# Point changes in a minibinder against a Bacillaceae tail assembly chaperone

Target, a tail assembly chaperone from Bacillaceae (possibly one domain of it): MNIIDLDLLVSEPIQFKIGGEVFETPSSPSTQLVLQMVAIENKVKKAKNAEEQIHLLAEMVSLLLSQGERKVTIDEVLEKFSPVQMKKVVEVYQQKMTEINTNPN

Starting design, a 73-residue minibinder: MTSQELFRRTRAIAQELERTGDKREARRKLRALLDEYPFNPDEPAHAAIYSQALLFLISYDLGQLEQAERANQ

Predicted complex (target, then binder):
Amino acid sequence: MNIIDLDLLVSEPIQFKIGGEVFETPSSPSTQLVLQMVAIENKVKKAKNAEEQIHLLAEMVSLLLSQGERKVTIDEVLEKFSPVQMKKVVEVYQQKMTEINTNPN
Amino acid sequence: MTSQELFRRTRAIAQELERTGDKREARRKLRALLDEYPFNPDEPAHAAIYSQALLFLISYDLGQLEQAERANQ
Repeated sequence: MNIIDLDLLVSEPIQFKIGGEVFETPSSPSTQLVLQMVAIENKVKKAKNAEEQIHLLAEMVSLLLSQGERKVTIDEVLEKFSPVQMKKVVEVYQQKMTEINTNPN
Repeated sequence: MTSQELFRRTRAIAQELERTGDKREARRKLRALLDEYPFNPDEPAHAAIYSQALLFLISYDLGQLEQAERANQ
């Protein structure tokens, strides 16, 4: 069972707990993160099958979880995370970014 | 386009989405906005706004592929 700490403040890092491990990613995304997300978004628009979808989802999760000191490879994501867990990581990050940008200080 | 204007237009799309639940329309509007104002690496203040929009587009498009695959079963 994965626990997502919803008490995070806007200025604090975003934390995920998956498989008993806590991952931390900054709430202030870098320029490099945005450029990598552009590349992934372009690939997602062209994806044709489930294998491509799963690899792109894993690539996105790897990217999001690698924004701190812990570097998470695509292979590690594919080995350790179910597709449901991968989708949840992306969904939580997206929801958090929406909250931050909707309530700027 | 200034950072303030980009933020304002993105926020308006998000607020409309929250009110209507219309993800397809929000996806359309966000894609059009990003096409009009491509991310400029020399303006890092835009990173948070772009990351939010890109995550929405990616999440939506991945969800559409999943729905199409279920319909083919």

The site was mostly helical. The target offered a nonpolar surface that included P29, V34, M37, M60, Y93 and M97, along with the polar Q53 and N101 and the charged E41 and K87. The starting binder laid its third helix across this surface, with further contacts from F7 in helix 1, R31 in helix 2, and F39 and P41 in the loop before helix 3.

All structures, and all gains, losses and neutral effects described here, were estimated by computation rather than measured. Each trial made one change to the running best and was compared with it.

## Trial 1: A47Y

Binder A47, early in helix 3, rested against target P29. Replacing it with tyrosine was predicted to impair binding, so the starting design remained the running best. The variant could not be placed reliably on the target. The ring may have been too bulky here, though there were no trustworthy contacts to confirm that.

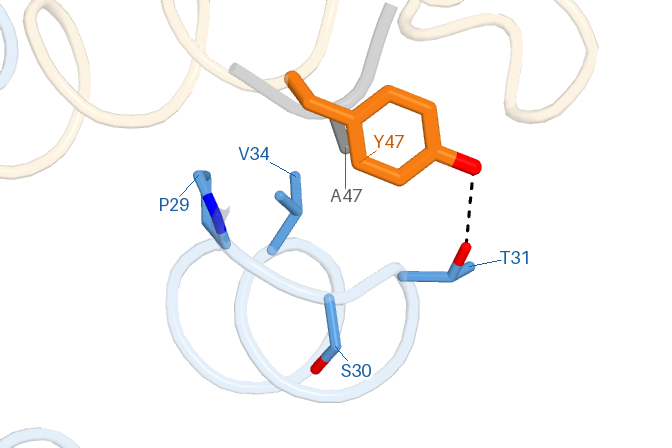
A47Y with target P29, S30, T31 and V34, showing the old side chain in gray, the new one in orange and target residues in blue. Dashes in these pictures mark polar contacts in a single prediction; the text goes by what most predictions agree on, which may be fewer bonds.

## Trial 2: L57I

In helix 3, binder L57 lay against target E41. Its isomer isoleucine was predicted to improve binding, and the change was carried forward.

I57 still touched E41, but the neighbors shifted. Binder I58 gained target M37 and M60, and binder D61 no longer sat close to the like-charged E41. Binder Q52 and L54 lost target M97 and V38, respectively. The benefit was probably indirect, through better seating of I58 and less repulsion.

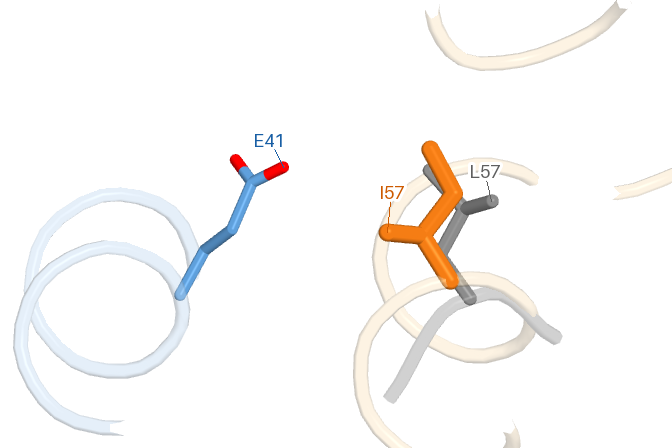
L57I beside target E41.

## Trial 3: R31K

Binder R31 in helix 2 formed a salt bridge with target E41. Lysine in its place was predicted to impair binding, and arginine stayed.

K31 lost the bridge and sat near the positive target K45. Binder R27 paired with E41 instead, but binder D61 also approached that acid again, and binder I58 lost target M60. Charge alone apparently did not replace the reach and geometry of arginine.

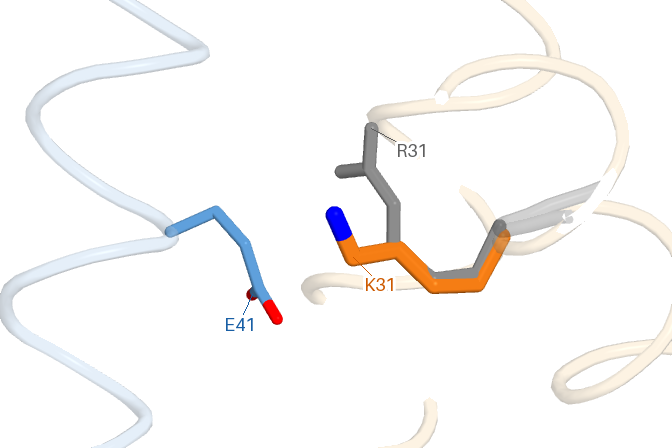
R31K and target E41.

## Trial 4: I57R

Binder I57, the helix 3 residue touching target E41, was changed to arginine. This was predicted to impair binding severely and was discarded. No dependable bound arrangement emerged, leaving the cause uncertain. Since leucine and isoleucine were both accommodated, the position may have needed a compact nonpolar side chain more than a charge complementary to E41.

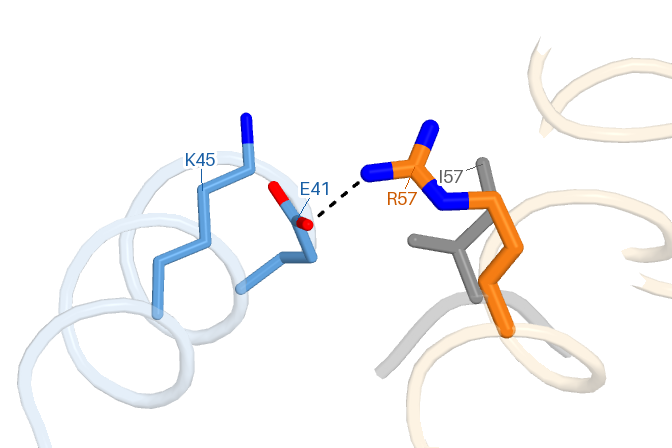
I57R with target E41 and K45.

## Trial 5: S51A

Alanine replaced binder S51, which contacted target P29 and M37 from helix 3. Binding was predicted to stay essentially unchanged, and the running best kept serine. A51 touched the same residues, while binder Q52 regained target M97. The serine hydroxyl therefore seemed to contribute little.

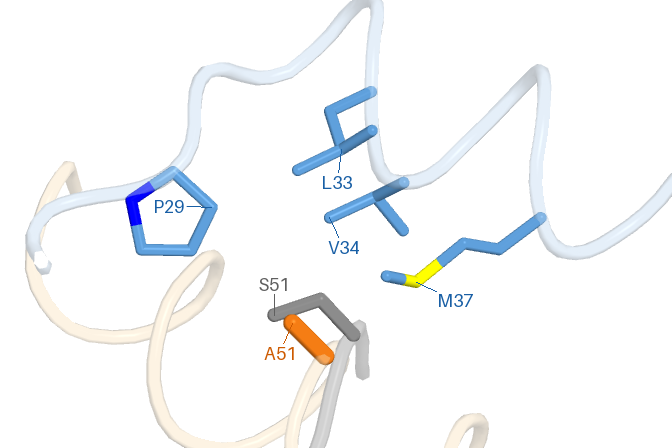
S51A among target P29, L33, V34 and M37.

## Trial 6: A48P

Binder A48 sat against target P29 near the beginning of helix 3. Proline there was predicted to improve binding and became part of the running best.

P48 kept that contact, and its backbone formed a hydrogen bond with target N101. Binder Q52 also picked up target M97, and binder L65 reached target A47. Proline is often tolerated in the first turn of a helix, where its rigidity may have held the backbone in a useful position.

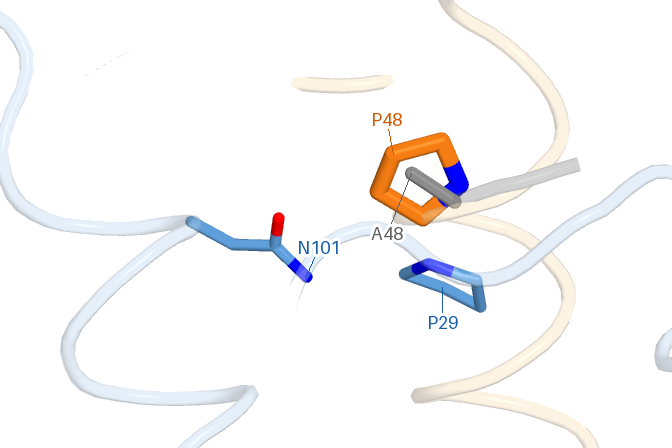
A48P with target P29 and N101.

## Trial 7: E66T

Toward the far end of helix 3, binder E66 made a salt bridge with target K87. A change to threonine was predicted to impair binding and was not kept.

T66 hydrogen-bonded to target Q53 through both backbone and side chain. Among other shifts, binder F56 gained target Q94, while binder Q52 lost its packing against target N101 and binder L55 lost target V90. The new interactions apparently did not make up for the missing charge pair.

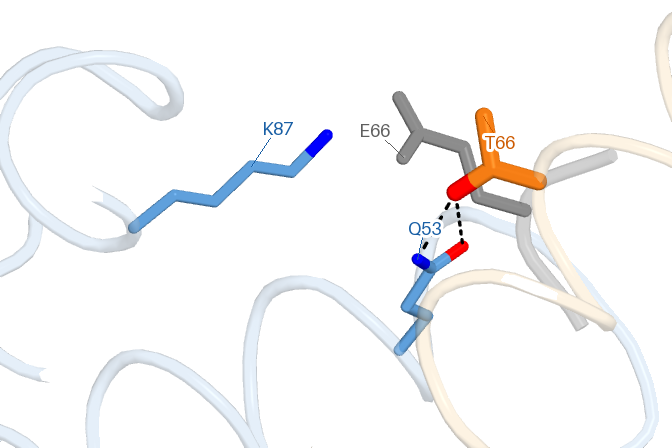
E66T with target Q53 and K87.

## Trial 8: H46Q

Binder H46 in helix 3 had no consistent contact with the target. Glutamine was predicted to improve binding, making this variant the running best. Q46 had no lasting target partner either, so the contacts did not explain the gain. An effect on the binder's own conformation was one possibility.

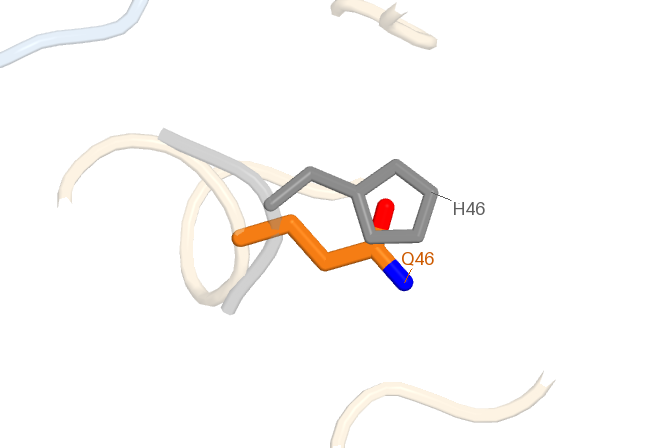
H46Q, with no target residue near enough to be drawn.

## Trial 9: F39N

The ring of binder loop residue F39 covered target T31, V34 and L35. Exchanging it for asparagine was predicted to impair binding, so F39 remained. N39 reached only V34, although binder A47 gained target S30 and T31. A small polar amide was probably a poor substitute for a broad ring on this largely nonpolar patch.

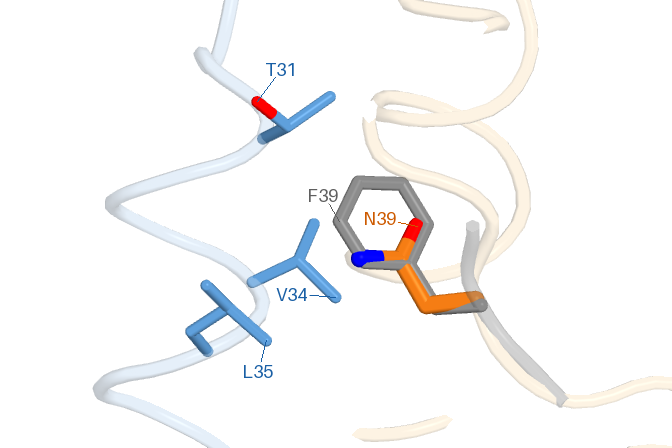
F39N beside target T31, V34 and L35.

## Trial 10: E66S

This trial put serine in place of binder E66, the helix 3 partner of target K87. The change was predicted to impair binding, and glutamate was retained. S66 only grazed target Q53. Both hydroxyl-bearing replacements had given up the salt bridge, which strengthened the inference that it mattered.

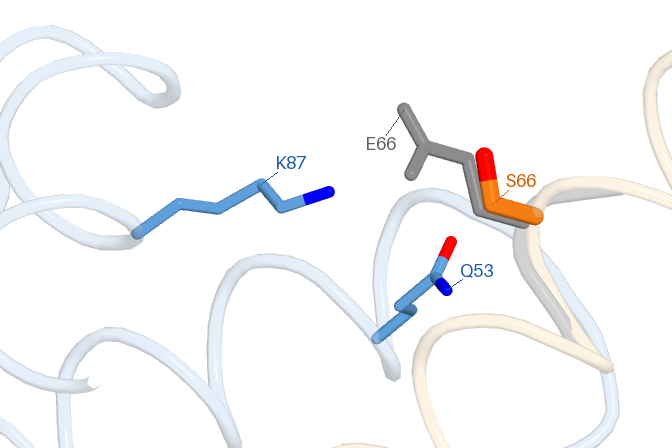
E66S with target Q53 and K87.

## Trial 11: D61L

Binder D61 in helix 3, by then only brushing target V44, was changed to leucine. Predicted binding was greatly impaired, and the change was dropped. The variant had no reliable placement on the target, so contacts offered no explanation. Light contact with a nonpolar neighbor was evidently a poor guide to what this position would accept.

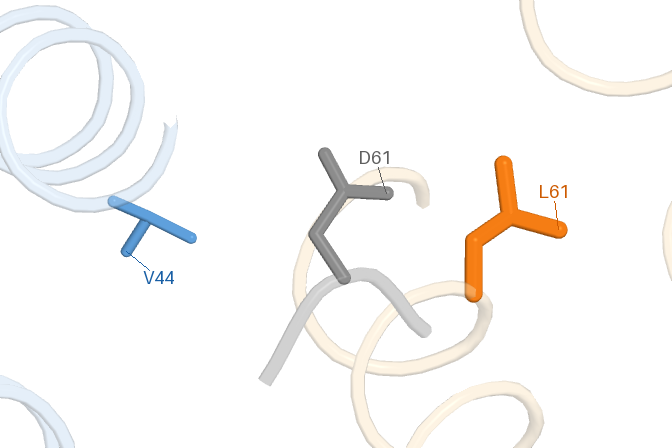
D61L near target V44, with the variant laid onto the earlier design's pose.

## Trial 12: S51I

Binder S51, still against target P29 and M37 in the running best, was replaced with isoleucine. This was predicted to improve binding and was carried forward.

From helix 3, I51 reached target P29, L33, V34, Y93 and M97. The M37 contact went, binder L55 lost target M60, and binder L65 lost target A47 and K48. Isoleucine probably outweighed those losses by filling a hydrophobic pocket that serine and alanine were too small to occupy fully.

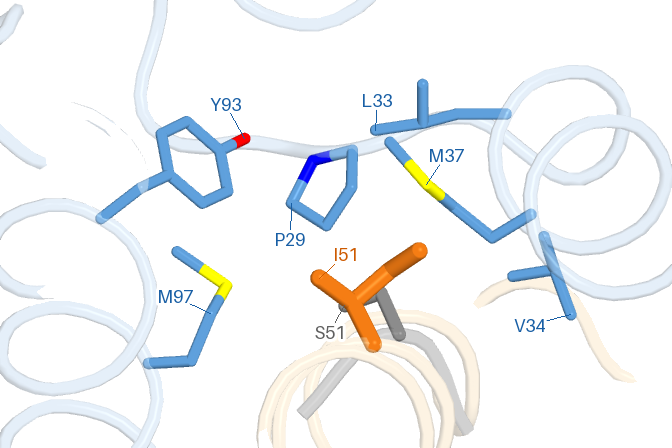
S51I among target P29, L33, V34, M37, Y93 and M97.

## Trial 13: L54E

Binder L54 in helix 3 leaned on target M37 and V38. Glutamate at this position was predicted to impair binding, and leucine stayed.

E54 kept M37, lost V38 and lay near target E41, as did binder D61. Reduced hydrophobic coverage and repulsion between acids likely cost more than was recovered when binder I51 gained target M37 and binder L55 regained target M60.

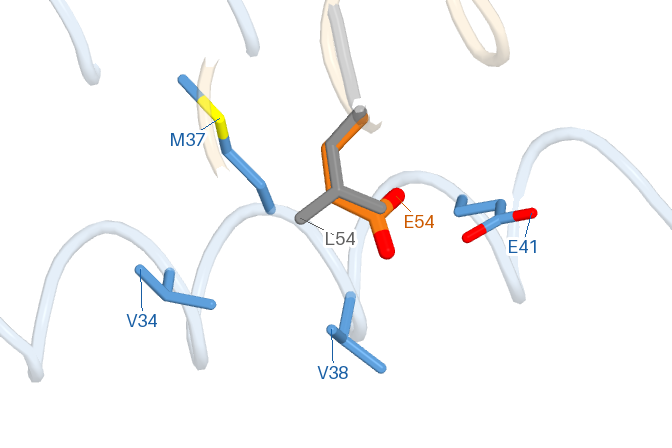
L54E with target V34, M37, V38 and E41.

## Trial 14: I51F

Phenylalanine replaced binder I51, which sat among target P29, L33, V34, Y93 and M97. Relative to isoleucine, it was predicted to impair binding and was rejected.

F51 added target M37 and L64 but lost V34. Binder Y50 also lost V34, and binder Q52 no longer packed against target T98. The ring may have reached deeper at the price of unseating its helix 3 neighbors, suggesting that the pocket favored an intermediate size.

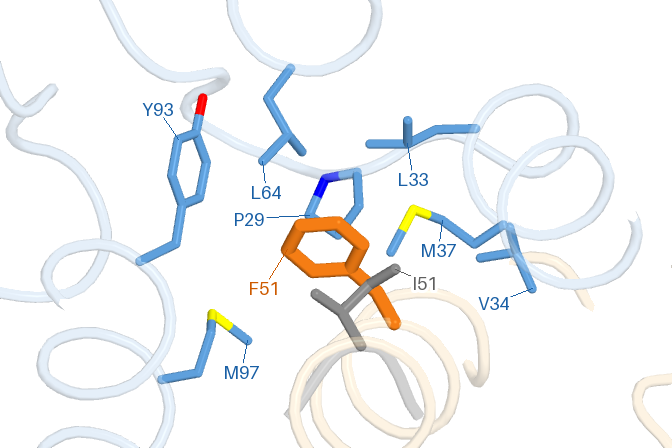
I51F among target P29, L33, V34, M37, L64, Y93 and M97.

## Trial 15: I58H

Midway along helix 3, binder I58 contacted target M37, I40, E41 and M60. Histidine was predicted to impair binding by a wide margin, leaving the running best as it was.

H58 retained only M60. Elsewhere, binder R31 came near the like-charged target K45 and binder Y50 lost target V34, though binder I51 and L55 gained methionine contacts. A flat, polar imidazole probably could not fill the mostly nonpolar space as isoleucine had.

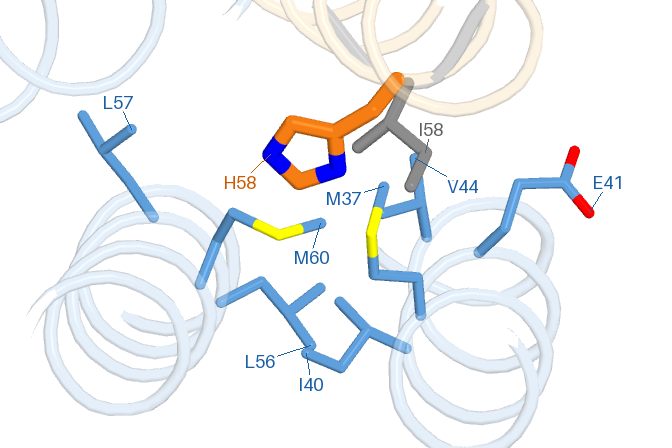
I58H with target M37, I40, E41, V44, L56, L57 and M60.

## Trial 16: Q52H

Binder Q52 in helix 3 lay against target M97 and T98 and hydrogen-bonded to T98 and N101. Changing it to histidine was predicted to impair binding sharply, so glutamine was kept. The binder took up a different position, with H52 against target V38. The flexible amide and its hydrogen bonds had likely helped set the alignment of the helix.

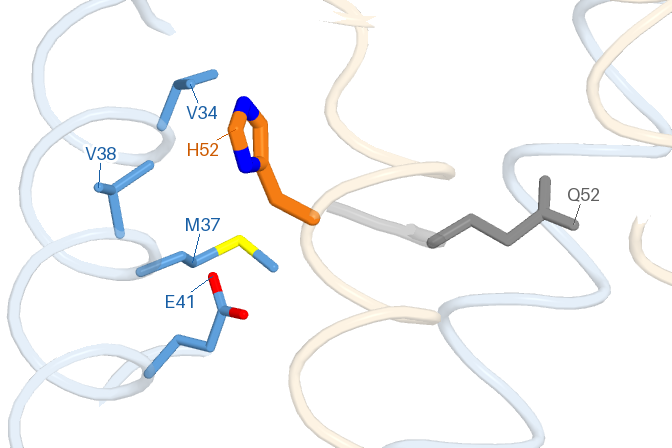
Q52H with target V34, M37, V38 and E41, with the earlier binder laid onto the variant's pose.

## Trial 17: Y50R

Arginine was substituted for binder Y50, a helix 3 residue resting on target V34. The change was predicted to impair binding and was not adopted.

R50 still touched V34, and binder L65 regained target A47 and K48, but binder Q52 lost its hydrogen bond to target T98. That loss, or a poorer match between a charged side chain and valine, may have been responsible.

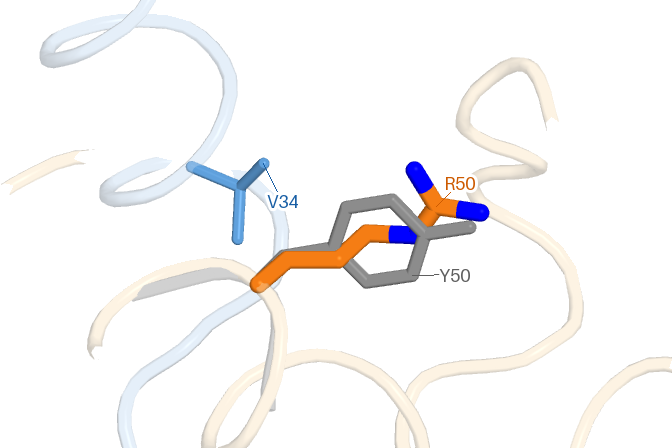
Y50R beside target V34.

## Trial 18: L55S

From helix 3, binder L55 spanned target M37, V90, Y93 and Q94. Shortening it to serine was predicted to impair binding, and L55 stayed.

S55 touched only Q94. Binder F7 lost target N101, while new contacts included binder P48 with target I100 and a backbone hydrogen bond from binder I49 to target N101. These apparently could not compensate for the nonpolar surface that serine left uncovered.

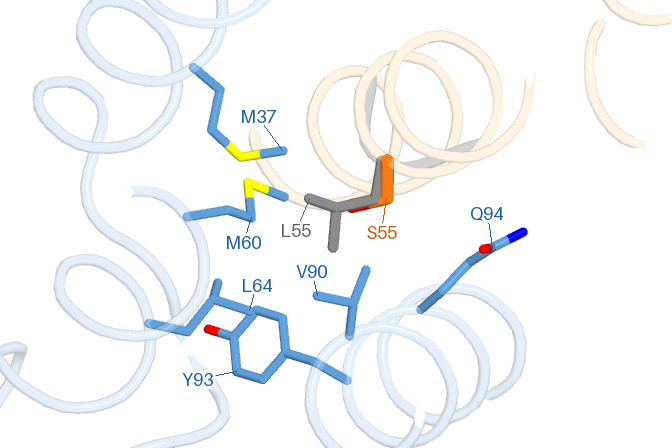
L55S with target M37, M60, L64, V90, Y93 and Q94.

## Trial 19: P41Y

Binder loop residue P41 made only glancing contact with target T31. Tyrosine here was predicted to impair binding heavily and was set aside. Y41 lay against target T31 and L35, but the binder as a whole sat differently. Added bulk, or the loss of proline's constraint on the loop, may have disturbed the wider interface.

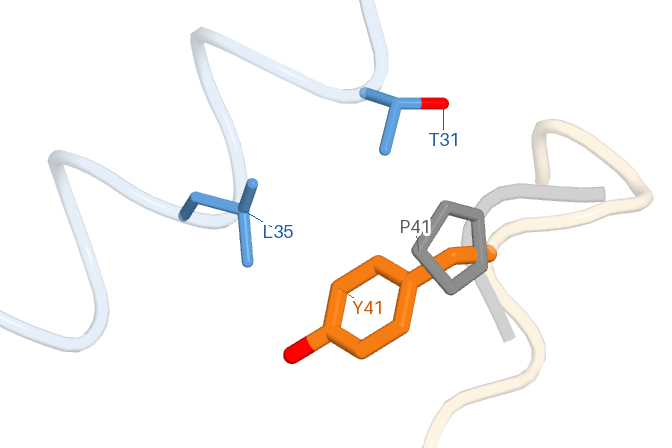
P41Y with target T31 and L35.

## The final design: H46Q, A48P, S51I and L57I

The best design overall came from trial 12: MTSQELFRRTRAIAQELERTGDKREARRKLRALLDEYPFNPDEPAQAPIYIQALLFIISYDLGQLEQAERANQ

Together, its changes were predicted to improve binding greatly over the start, and its interface was modelled with confidence. All four lay in helix 3.

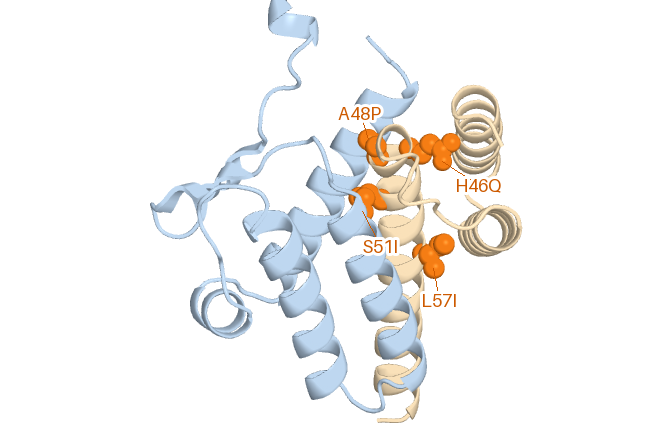
The whole final complex, with the target in pale blue, the binder in pale orange and the side chains from H46Q, A48P, S51I and L57I as orange spheres.

## What this target wants from a binder

The predictions favored a helix with a face of medium-sized aliphatic side chains. Binder I51 occupied the pocket formed by target P29, L33, V34, Y93 and M97, while binder L54, L55 and I58 surrounded target M37. Beside them, the aromatic binder residues F39 and Y50 covered target V34.

Around that core, the preferred polar partners were specific: binder R31 for target E41, binder E66 for target K87, and binder Q52 for target T98 and N101. The predictions also favored binder P48 and I57, probably for how they positioned the helix, and Q46 for reasons the contacts did not reveal.

The changes to avoid, by these predictions, were polar or charged replacements at binder positions 39, 50, 54, 55, 57 and 58, and aromatic rings at 41, 47 and 51. Swapping out the polar partners was disfavored too, even lysine for arginine. Binder P41 and D61 were best left alone, since the replacements tried carried large predicted penalties although both residues had only skimmed the target.